Biochemist: How does a nanobody grip a site where greasy leucine, valine and methionine side chains mix with polar groups that must give up water? The target is an OB-fold (REPA_OB_2) domain-containing protein from Spiruromorpha.

The target sequence is MSGEVVRPTSISQLLPNMKSVNLTFIVLDVGQSRRTPQGHDVRTIRVADPTGSVLMGVWNDVGDKICSGDIWRLRHHGHQLIKL

The starting nanobody is QVQLQESGGGLVQAGGSLTLSCAVSGLTSSINAMGWFRQAPGKEREFVAAIGWSGGSTYYTDSVKGRFTISRDNAKNTVFLQMNSLKPEDTAVYYCAATQIYYPGFGIEPEQYEYWGQGTQVTVSS

This is the structural model for those sequences.
């Protein structure tokens, strides 16, 4: 881990391209995968924490691993999704 | 459900400035982020800048950092792109875009935005 204490991020605090993210959420719903014109796979999941819920876009094969009821953490500038 | 309309484009000399505006209407409470993209003749649409709907977080492509500023006026549901120190390479049609979805990491691809304006031409003469 980094030597830096990263404060928890709530869904109500999410912003595009957040530099520092430490979000824990439950997956409420997993949408169908779709292929973009550029050839990437993407799906939309609905996720929640105590502060609310949001639609979250997930790319490529990481989305295949996500199921309703799962608890995941998003860290490291939004690049790291970890199933808990 | 969300409608976007750009304005403020035009012809400007290199080194000049322009301000683009994007009027946002419809179901604005569902918006997560807004962005500006541009498309030069013969090129793909490329990311310029993005702002969170709350107005606190911004992100810019490298070629415009320090020259362009994205901002939002909450009272008027309007997003702005202040473009300073314009170069001929900035010549393009500029598009305003909006998304209701949070994308971890990289919110800079056109397919991440569901709503688009019609575009406004910016031409920078040398």
């Amino acid at each position: 881990m980094s030597g830096e204490v990263v404060r928890p991020t709530s869904i109500s605090q999410l912003l595009p391209n957040m530099k520092s993210v430490n979000l824990t959420f439950i997956v409420l719903d997993v949408g169908q995968s779709r292929r973009t014109p550029q050839g990437h796979d993407v799906r939309t999941i609905r996720v929640a924490d105590p502060t609310g819920s949001v639609l979250m876009g997930v790319w490529n094969d990481v989305g295949d691993k996500i199921c309703s009821g799962d608890i995941w953490r998003l860290r490291h500038h939004g690049h790291q999704l970890i199933k808990l | 459900q969300v409608q976007l309309q750009e304005s403020g484009g035009g012809l400007v000399q290199a080194g000049g400035s322009l301000t683009l505006s994007c009027a946002v209407s419809g179901l604005t409470s569902s918006i997560n982020a807004m962005g500006w993209f541009r498309q030069a003749p013969g090129k793909e649409r490329e990311f310029v800048a993005a702002i969170g709907w709350s107005g606190g977080s911004t992100y810019y492509t490298d070629s415009v950092k320090g020259r362009f500023t994205i901002s939002r006026d909450n009272a008027k549901n309007t997003v702005f792109l202040q473009m300073n120190s314009l170069k001929p390479e900035d010549t393009a049609v500029y598009y305003c875009a909006a998304t209701q979805i949070y994308y971890p990491g990289f919110g800079i691809e056109p397919e991440q935005y569901e709503y688009w304006g019609q575009g406004t031409q910016v031409t920078v003469s040398s």

Structural biologist: The site spans strands and loops, faced by all three of the nanobody's binding loops, the CDRs. Numbering is sequential along each chain, with no antibody scheme. All structures and outcomes here come from a prediction model, so real binding may differ.

Biochemist: The first step makes I101T, Y102H and Y103F in CDR3.

Structural biologist: Computed binding goes down, and the complex cannot be placed reliably. Originally, Ile101 lies against target Leu55 and Met56, Tyr102 nestles among Leu14, Leu15, Met56 and Leu74, and Tyr103 hydrogen-bonds to Arg34. Less hydrophobic bulk and a missing hydroxyl could both matter.

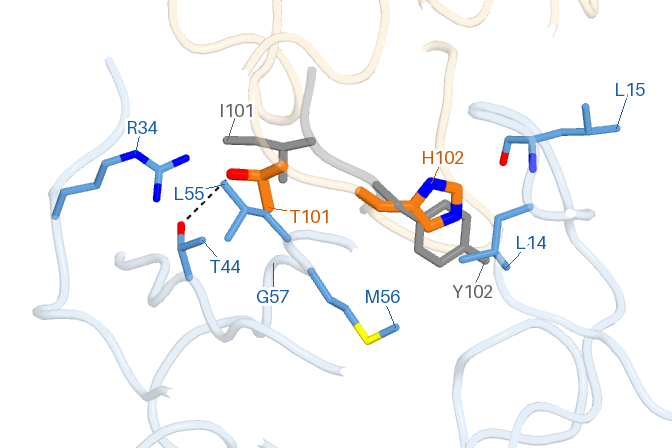
Y102H and I101T near target Leu14, Leu55 and Met56, with old side chains gray, new ones orange and target residues blue. These views use one predicted model apiece and draw its polar contacts as dashes; the text counts only contacts that most of the models share.

Biochemist: What about G52I in CDR2, with I101K and F106L in CDR3?

Structural biologist: That is predicted to bind worse, with no dependable pose. Gly52 and Phe106 only graze the target, so I suspect the charge replacing Ile101's hydrophobic contacts.

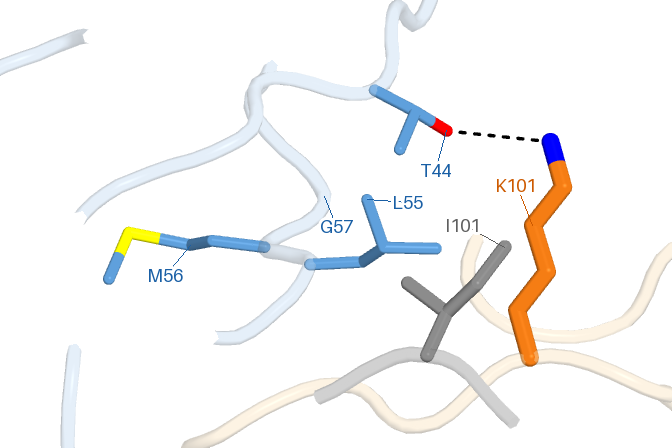
I101K beside target Thr44, Leu55 and Met56.

Biochemist: And N32F in CDR1, with G52F and F106R?

Structural biologist: The trio is expected to enhance affinity and becomes the parent sequence. Where Asn32 merely brushed target Leu14, Phe32 covers Leu14, Leu15, Pro16 and Val54, plausibly shielding them from water. Phe52 meets Leu15 and Pro16, and Arg106 rests against Trp59. Their individual contributions are unresolved.

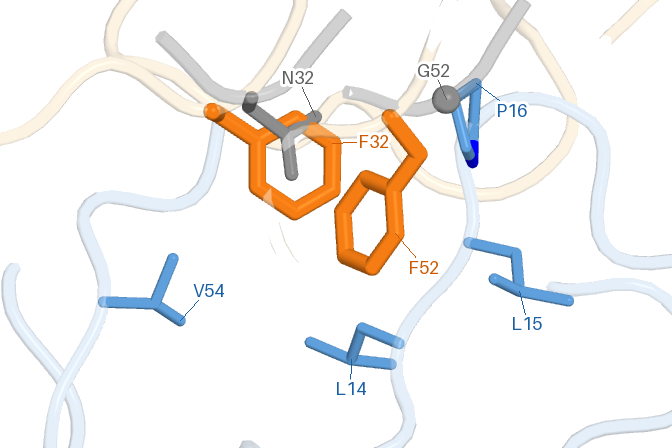
N32F and G52F with target Leu14, Leu15, Pro16 and Val54.

Biochemist: Next come S57D in CDR2 and I101D.

Structural biologist: They fall far behind in the prediction, leaving no trustworthy pose. Ser57 was near target Leu15, and Ile101 against Thr44, Leu55 and Met56. Stripping water from carboxylates in such surroundings is probably costly.

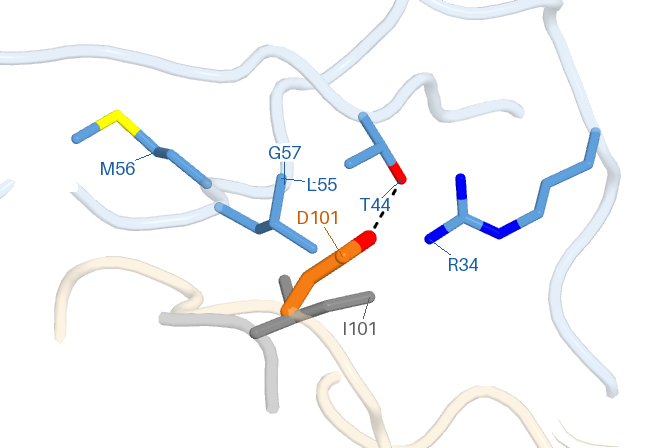
I101D among target Arg34, Thr44, Leu55 and Met56.

Biochemist: What does the reversion F52G do?

Structural biologist: Computed binding goes up, so the parent sequence now carries just N32F and F106R. The ring's contacts with target Leu15 and Pro16 go, but binder Ala33 regains Pro16 and Tyr59 regains Asn17. Phe52 may have been obstructing its neighbors: a substitution in a successful group can itself be a burden.

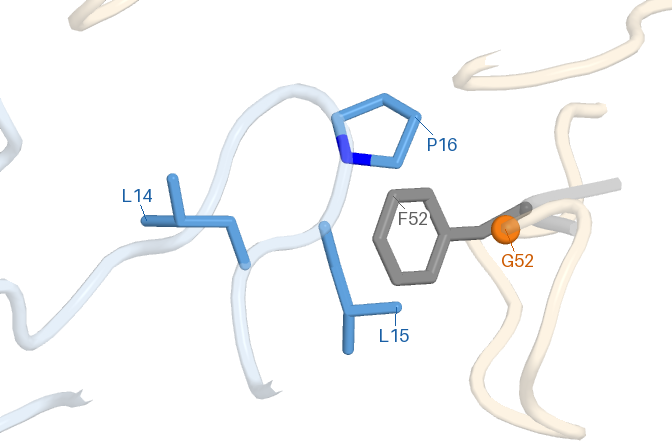
F52G near target Leu14, Leu15 and Pro16.

Biochemist: Then A33I in CDR1 with Y59S in CDR2?

Structural biologist: Predicted affinity is about the same, and the parent sequence stays. Ile33 adds target Leu15 to alanine's Pro16 contact, but binder Phe32 loses both, and Ser59 gives up tyrosine's hydrogen bond to Asn17. Gains and losses may cancel.

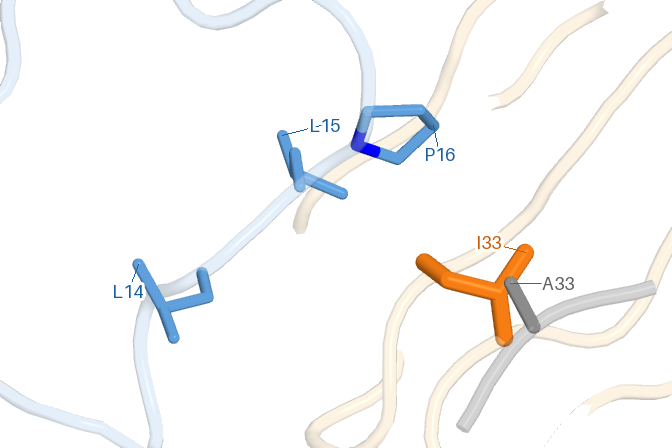
A33I beside target Leu15 and Pro16.

Biochemist: How do F32L and the CDR3 substitution P104S fare?

Structural biologist: They are computed to be unfavorable. Leu32 keeps only target Pro16 from the ring's patch, while Ser104 holds Leu74 but loses proline's Met56 and Gly78 contacts. New backbone hydrogen bonds to Trp59 and His79 apparently fail to repay the lost packing.

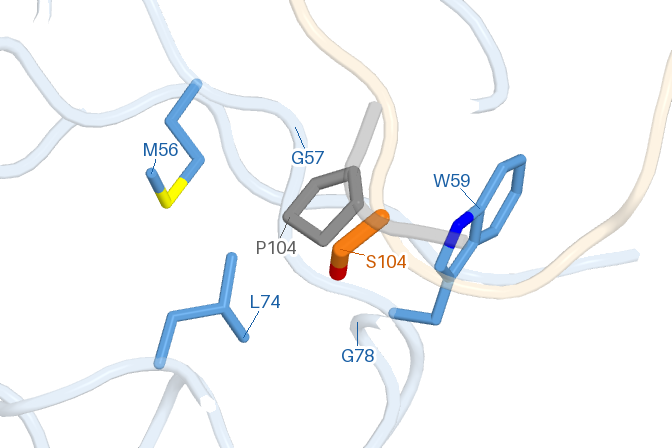
P104S with target Met56, Trp59, Leu74 and Gly78.

Biochemist: And Q100T, in CDR3?

Structural biologist: Computed binding hardly moves, so it is not kept. Glutamine and threonine both just skim target Leu55, suggesting little is at stake between them.

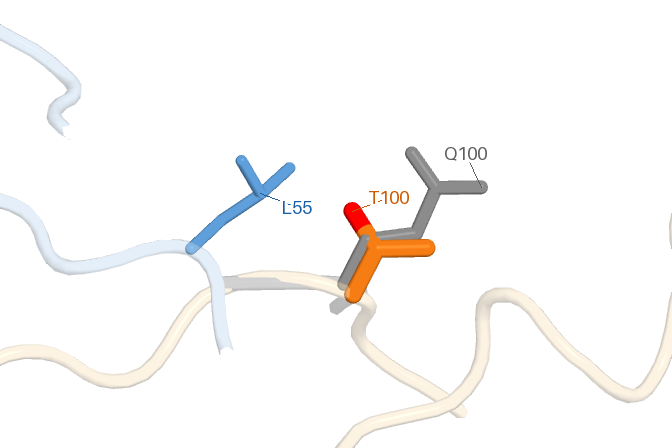
Q100T beside target Leu55.

Biochemist: The next step combines F32K with G107D and E111M in CDR3.

Structural biologist: That is expected to reduce affinity. Lys32 keeps target Val54 and hydrogen-bonds to the Ser53 backbone, but abandons Leu14, Leu15 and Pro16. Binder positions 107 and 111 had only glancing contacts, making the lost ring the likeliest cause.

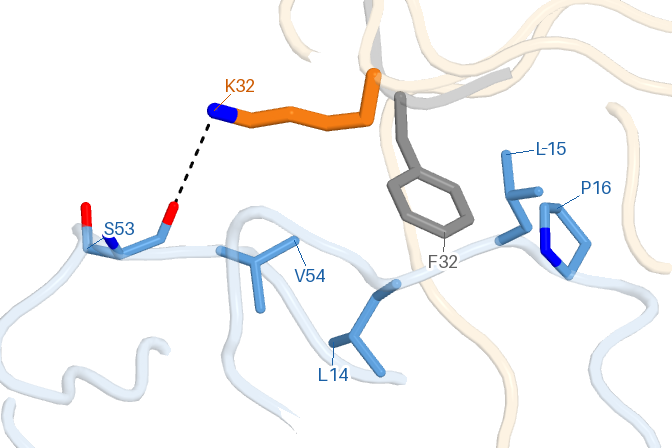
F32K near target Leu14, Leu15, Pro16, Ser53 and Val54.

Biochemist: What happens with A33E?

Structural biologist: The prediction is essentially level, and alanine stays. Glutamate touches target Pro16 just as alanine does, perhaps leaving its charge in water.

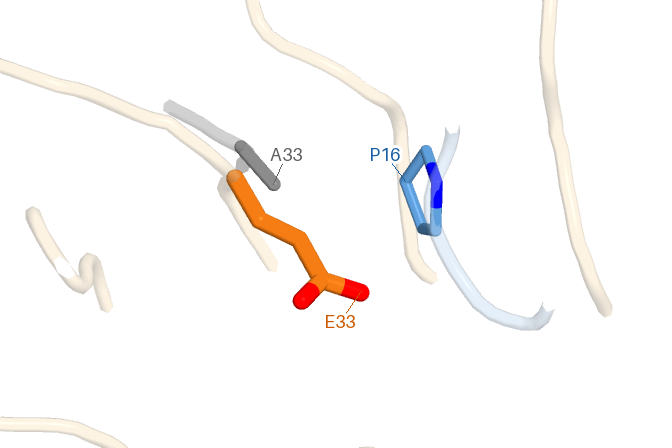
A33E beside target Pro16.

Biochemist: And P104Y with R106G?

Structural biologist: The pair is predicted to bind about as well, and is not adopted. Tyr104 keeps target Leu74 and Gly78, trading Met56 for His79 and Leu81. Gly106 loses arginine's Trp59 contact and backbone hydrogen bond with Asn17. Either both are tolerated or one offsets the other.

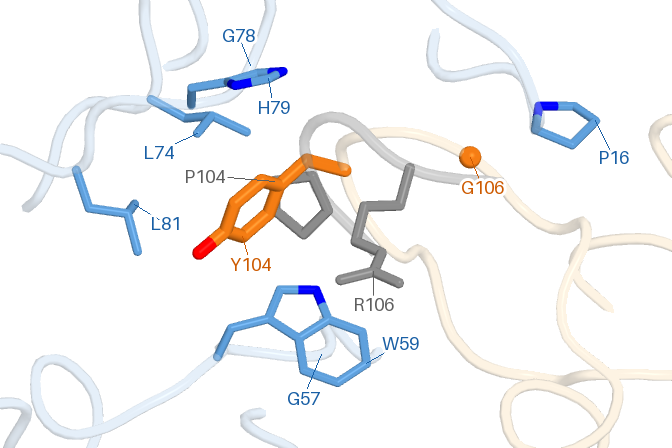
P104Y and R106G with target Pro16, Trp59, Leu74, His79 and Leu81.

Biochemist: Suppose F32L comes with Y102K and E111S.

Structural biologist: Computed binding drops sharply, and the pose becomes uncertain. Binder Phe32 and Tyr102 both covered target Leu14, with the tyrosine also against Met56 and Leu74. Removing both rings and bringing in a charge probably undermines the hydrophobic center.

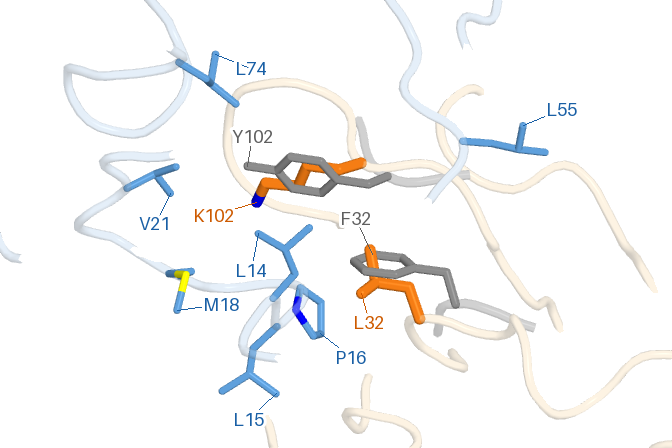
Y102K and F32L near target Leu14, Leu15, Pro16 and Leu74.

Biochemist: What of G56K and S57G in CDR2?

Structural biologist: They come out ahead in the prediction and join the parent sequence. Gly56 had no lasting contact, whereas Lys56 takes over target Leu15 from Ser57, presumably using its hydrocarbon stem. Binder Thr58 gains a backbone hydrogen bond to Asn17, though Phe32 lets go of Val54. Glycine's flexibility may help the loop settle, but the credit belongs to the pair.

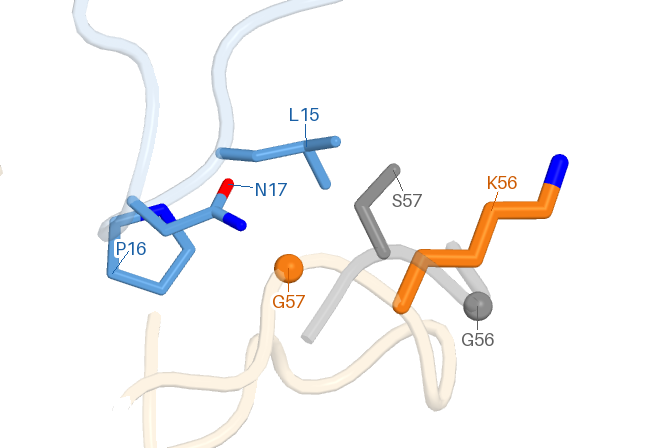
S57G and G56K with target Leu15, Pro16 and Asn17.

Biochemist: Then Y102R with R106I?

Structural biologist: That is predicted to bind much worse. Arg102 preserves tyrosine's backbone hydrogen bonds with target Leu55 and Gly57, but exchanges Leu14, Met56 and Leu74 for Val54. Ile106 also loses Trp59. Backbone pairing alone seems insufficient.

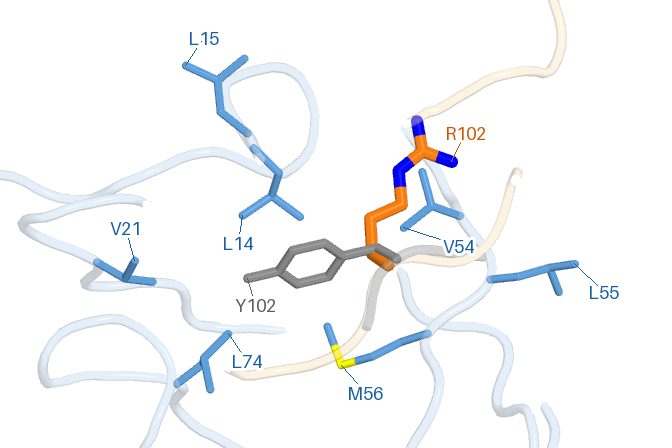
Y102R among target Leu14, Val54, Leu55, Met56 and Leu74.

Biochemist: How about Q100Y?

Structural biologist: It is computed to be unfavorable. Tyrosine touches target Leu55 as lightly as glutamine does, while binder Lys56 loses Leu15 and Thr58 its bond to Asn17. The bulk may shift the nanobody, which the smaller threonine seemingly did to no real cost.

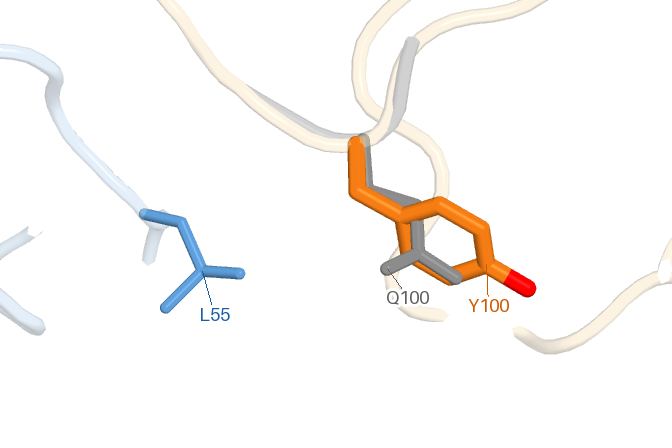
Q100Y beside target Leu55.

Biochemist: And Y103D?

Structural biologist: It comes out behind in the prediction. Tyr103 hydrogen-bonds to target Arg34 and lies over Gly57. Aspartate might seem a natural partner for arginine, but it bonds to Trp59 instead, perhaps because it is too short to reach.

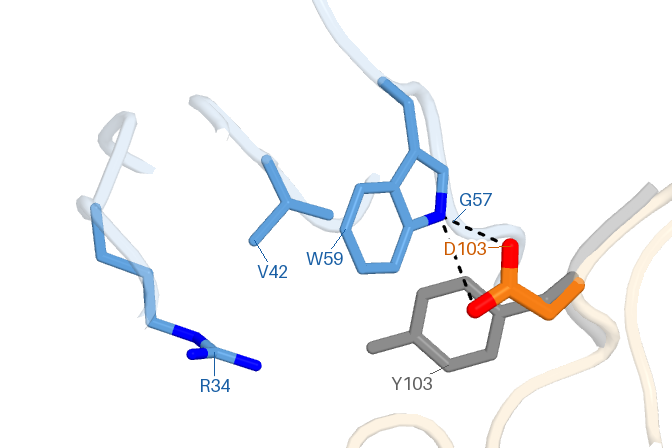
Y103D with target Arg34, Gly57 and Trp59.

Biochemist: What does A33Y do?

Structural biologist: It is expected to reduce affinity greatly. Tyr33 keeps alanine's contact with target Pro16, but binder Phe32 comes off Leu14, Leu15 and Pro16. Isoleucine displaced Phe32 only partly and glutamate not at all, so the large rigid ring probably crowds its neighbor.

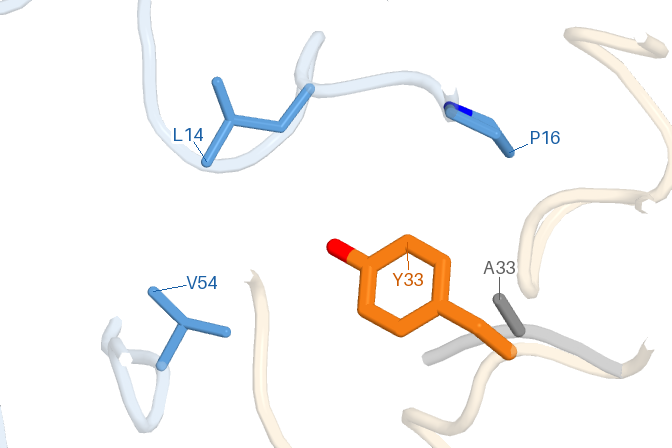
A33Y near target Leu14, Pro16 and Val54.

Biochemist: And G52Y with I101K?

Structural biologist: Computed binding goes down steeply. Tyr52 reaches target Leu15 and Pro16, but binder Lys56 and Thr58 lose their contacts, recalling the apparent crowding by Phe52. Lys101 hydrogen-bonds to Thr44, yet loses isoleucine's Met56 contact and brings positive charge near Arg34. Both substitutions may hurt.

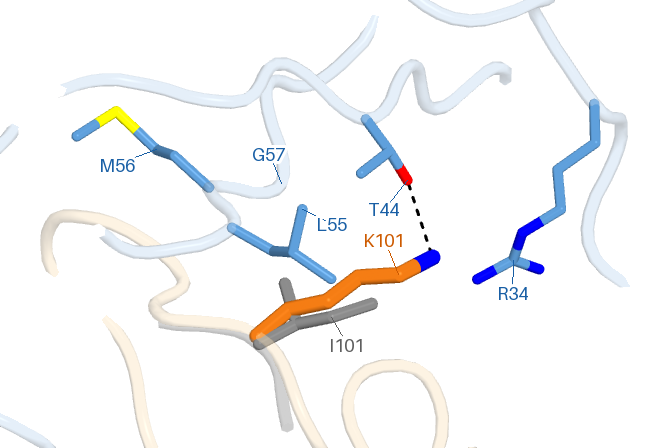
I101K among target Arg34, Thr44, Leu55 and Met56.

Biochemist: Which design is best overall?

Structural biologist: The one carrying N32F, G56K, S57G and F106R. It is predicted to bind far better than the start, with a confidently modelled interface.

Its sequence is QVQLQESGGGLVQAGGSLTLSCAVSGLTSSIFAMGWFRQAPGKEREFVAAIGWSGKGTYYTDSVKGRFTISRDNAKNTVFLQMNSLKPEDTAVYYCAATQIYYPGRGIEPEQYEYWGQGTQVTVSS

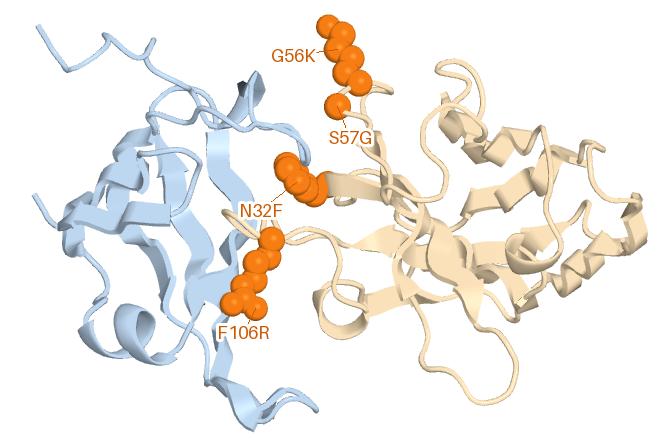
The final complex, with the target pale blue, the binder pale orange and side chains that differ from the start as orange spheres.

Biochemist: So what does this target want from a binder?

Structural biologist: The predictions favor hydrophobic cover for two neighboring patches. Binder Phe32 and Lys56 cover the target's Leu14 to Pro16 loop, with Thr58 and Tyr59 at Asn17. On the strands, Ile101 supplies an aliphatic side chain for Leu55 and Met56, while Tyr102 sets a ring against Met56 and Leu74 and pairs its backbone with the target's. Tyr103 provides a long hydrogen-bonding ring for Arg34. Pro104 and Arg106 add contacts at Leu74 and Trp59, though they can be replaced together.

The predictions also favor glycine at binder position 52 and no large ring at 33 or 100. Charge at 101 or 102, and loss of the ring at 32, look best avoided, although those substitutions always come with others. Above all, avoid a new contact that dislodges an existing hydrophobic one.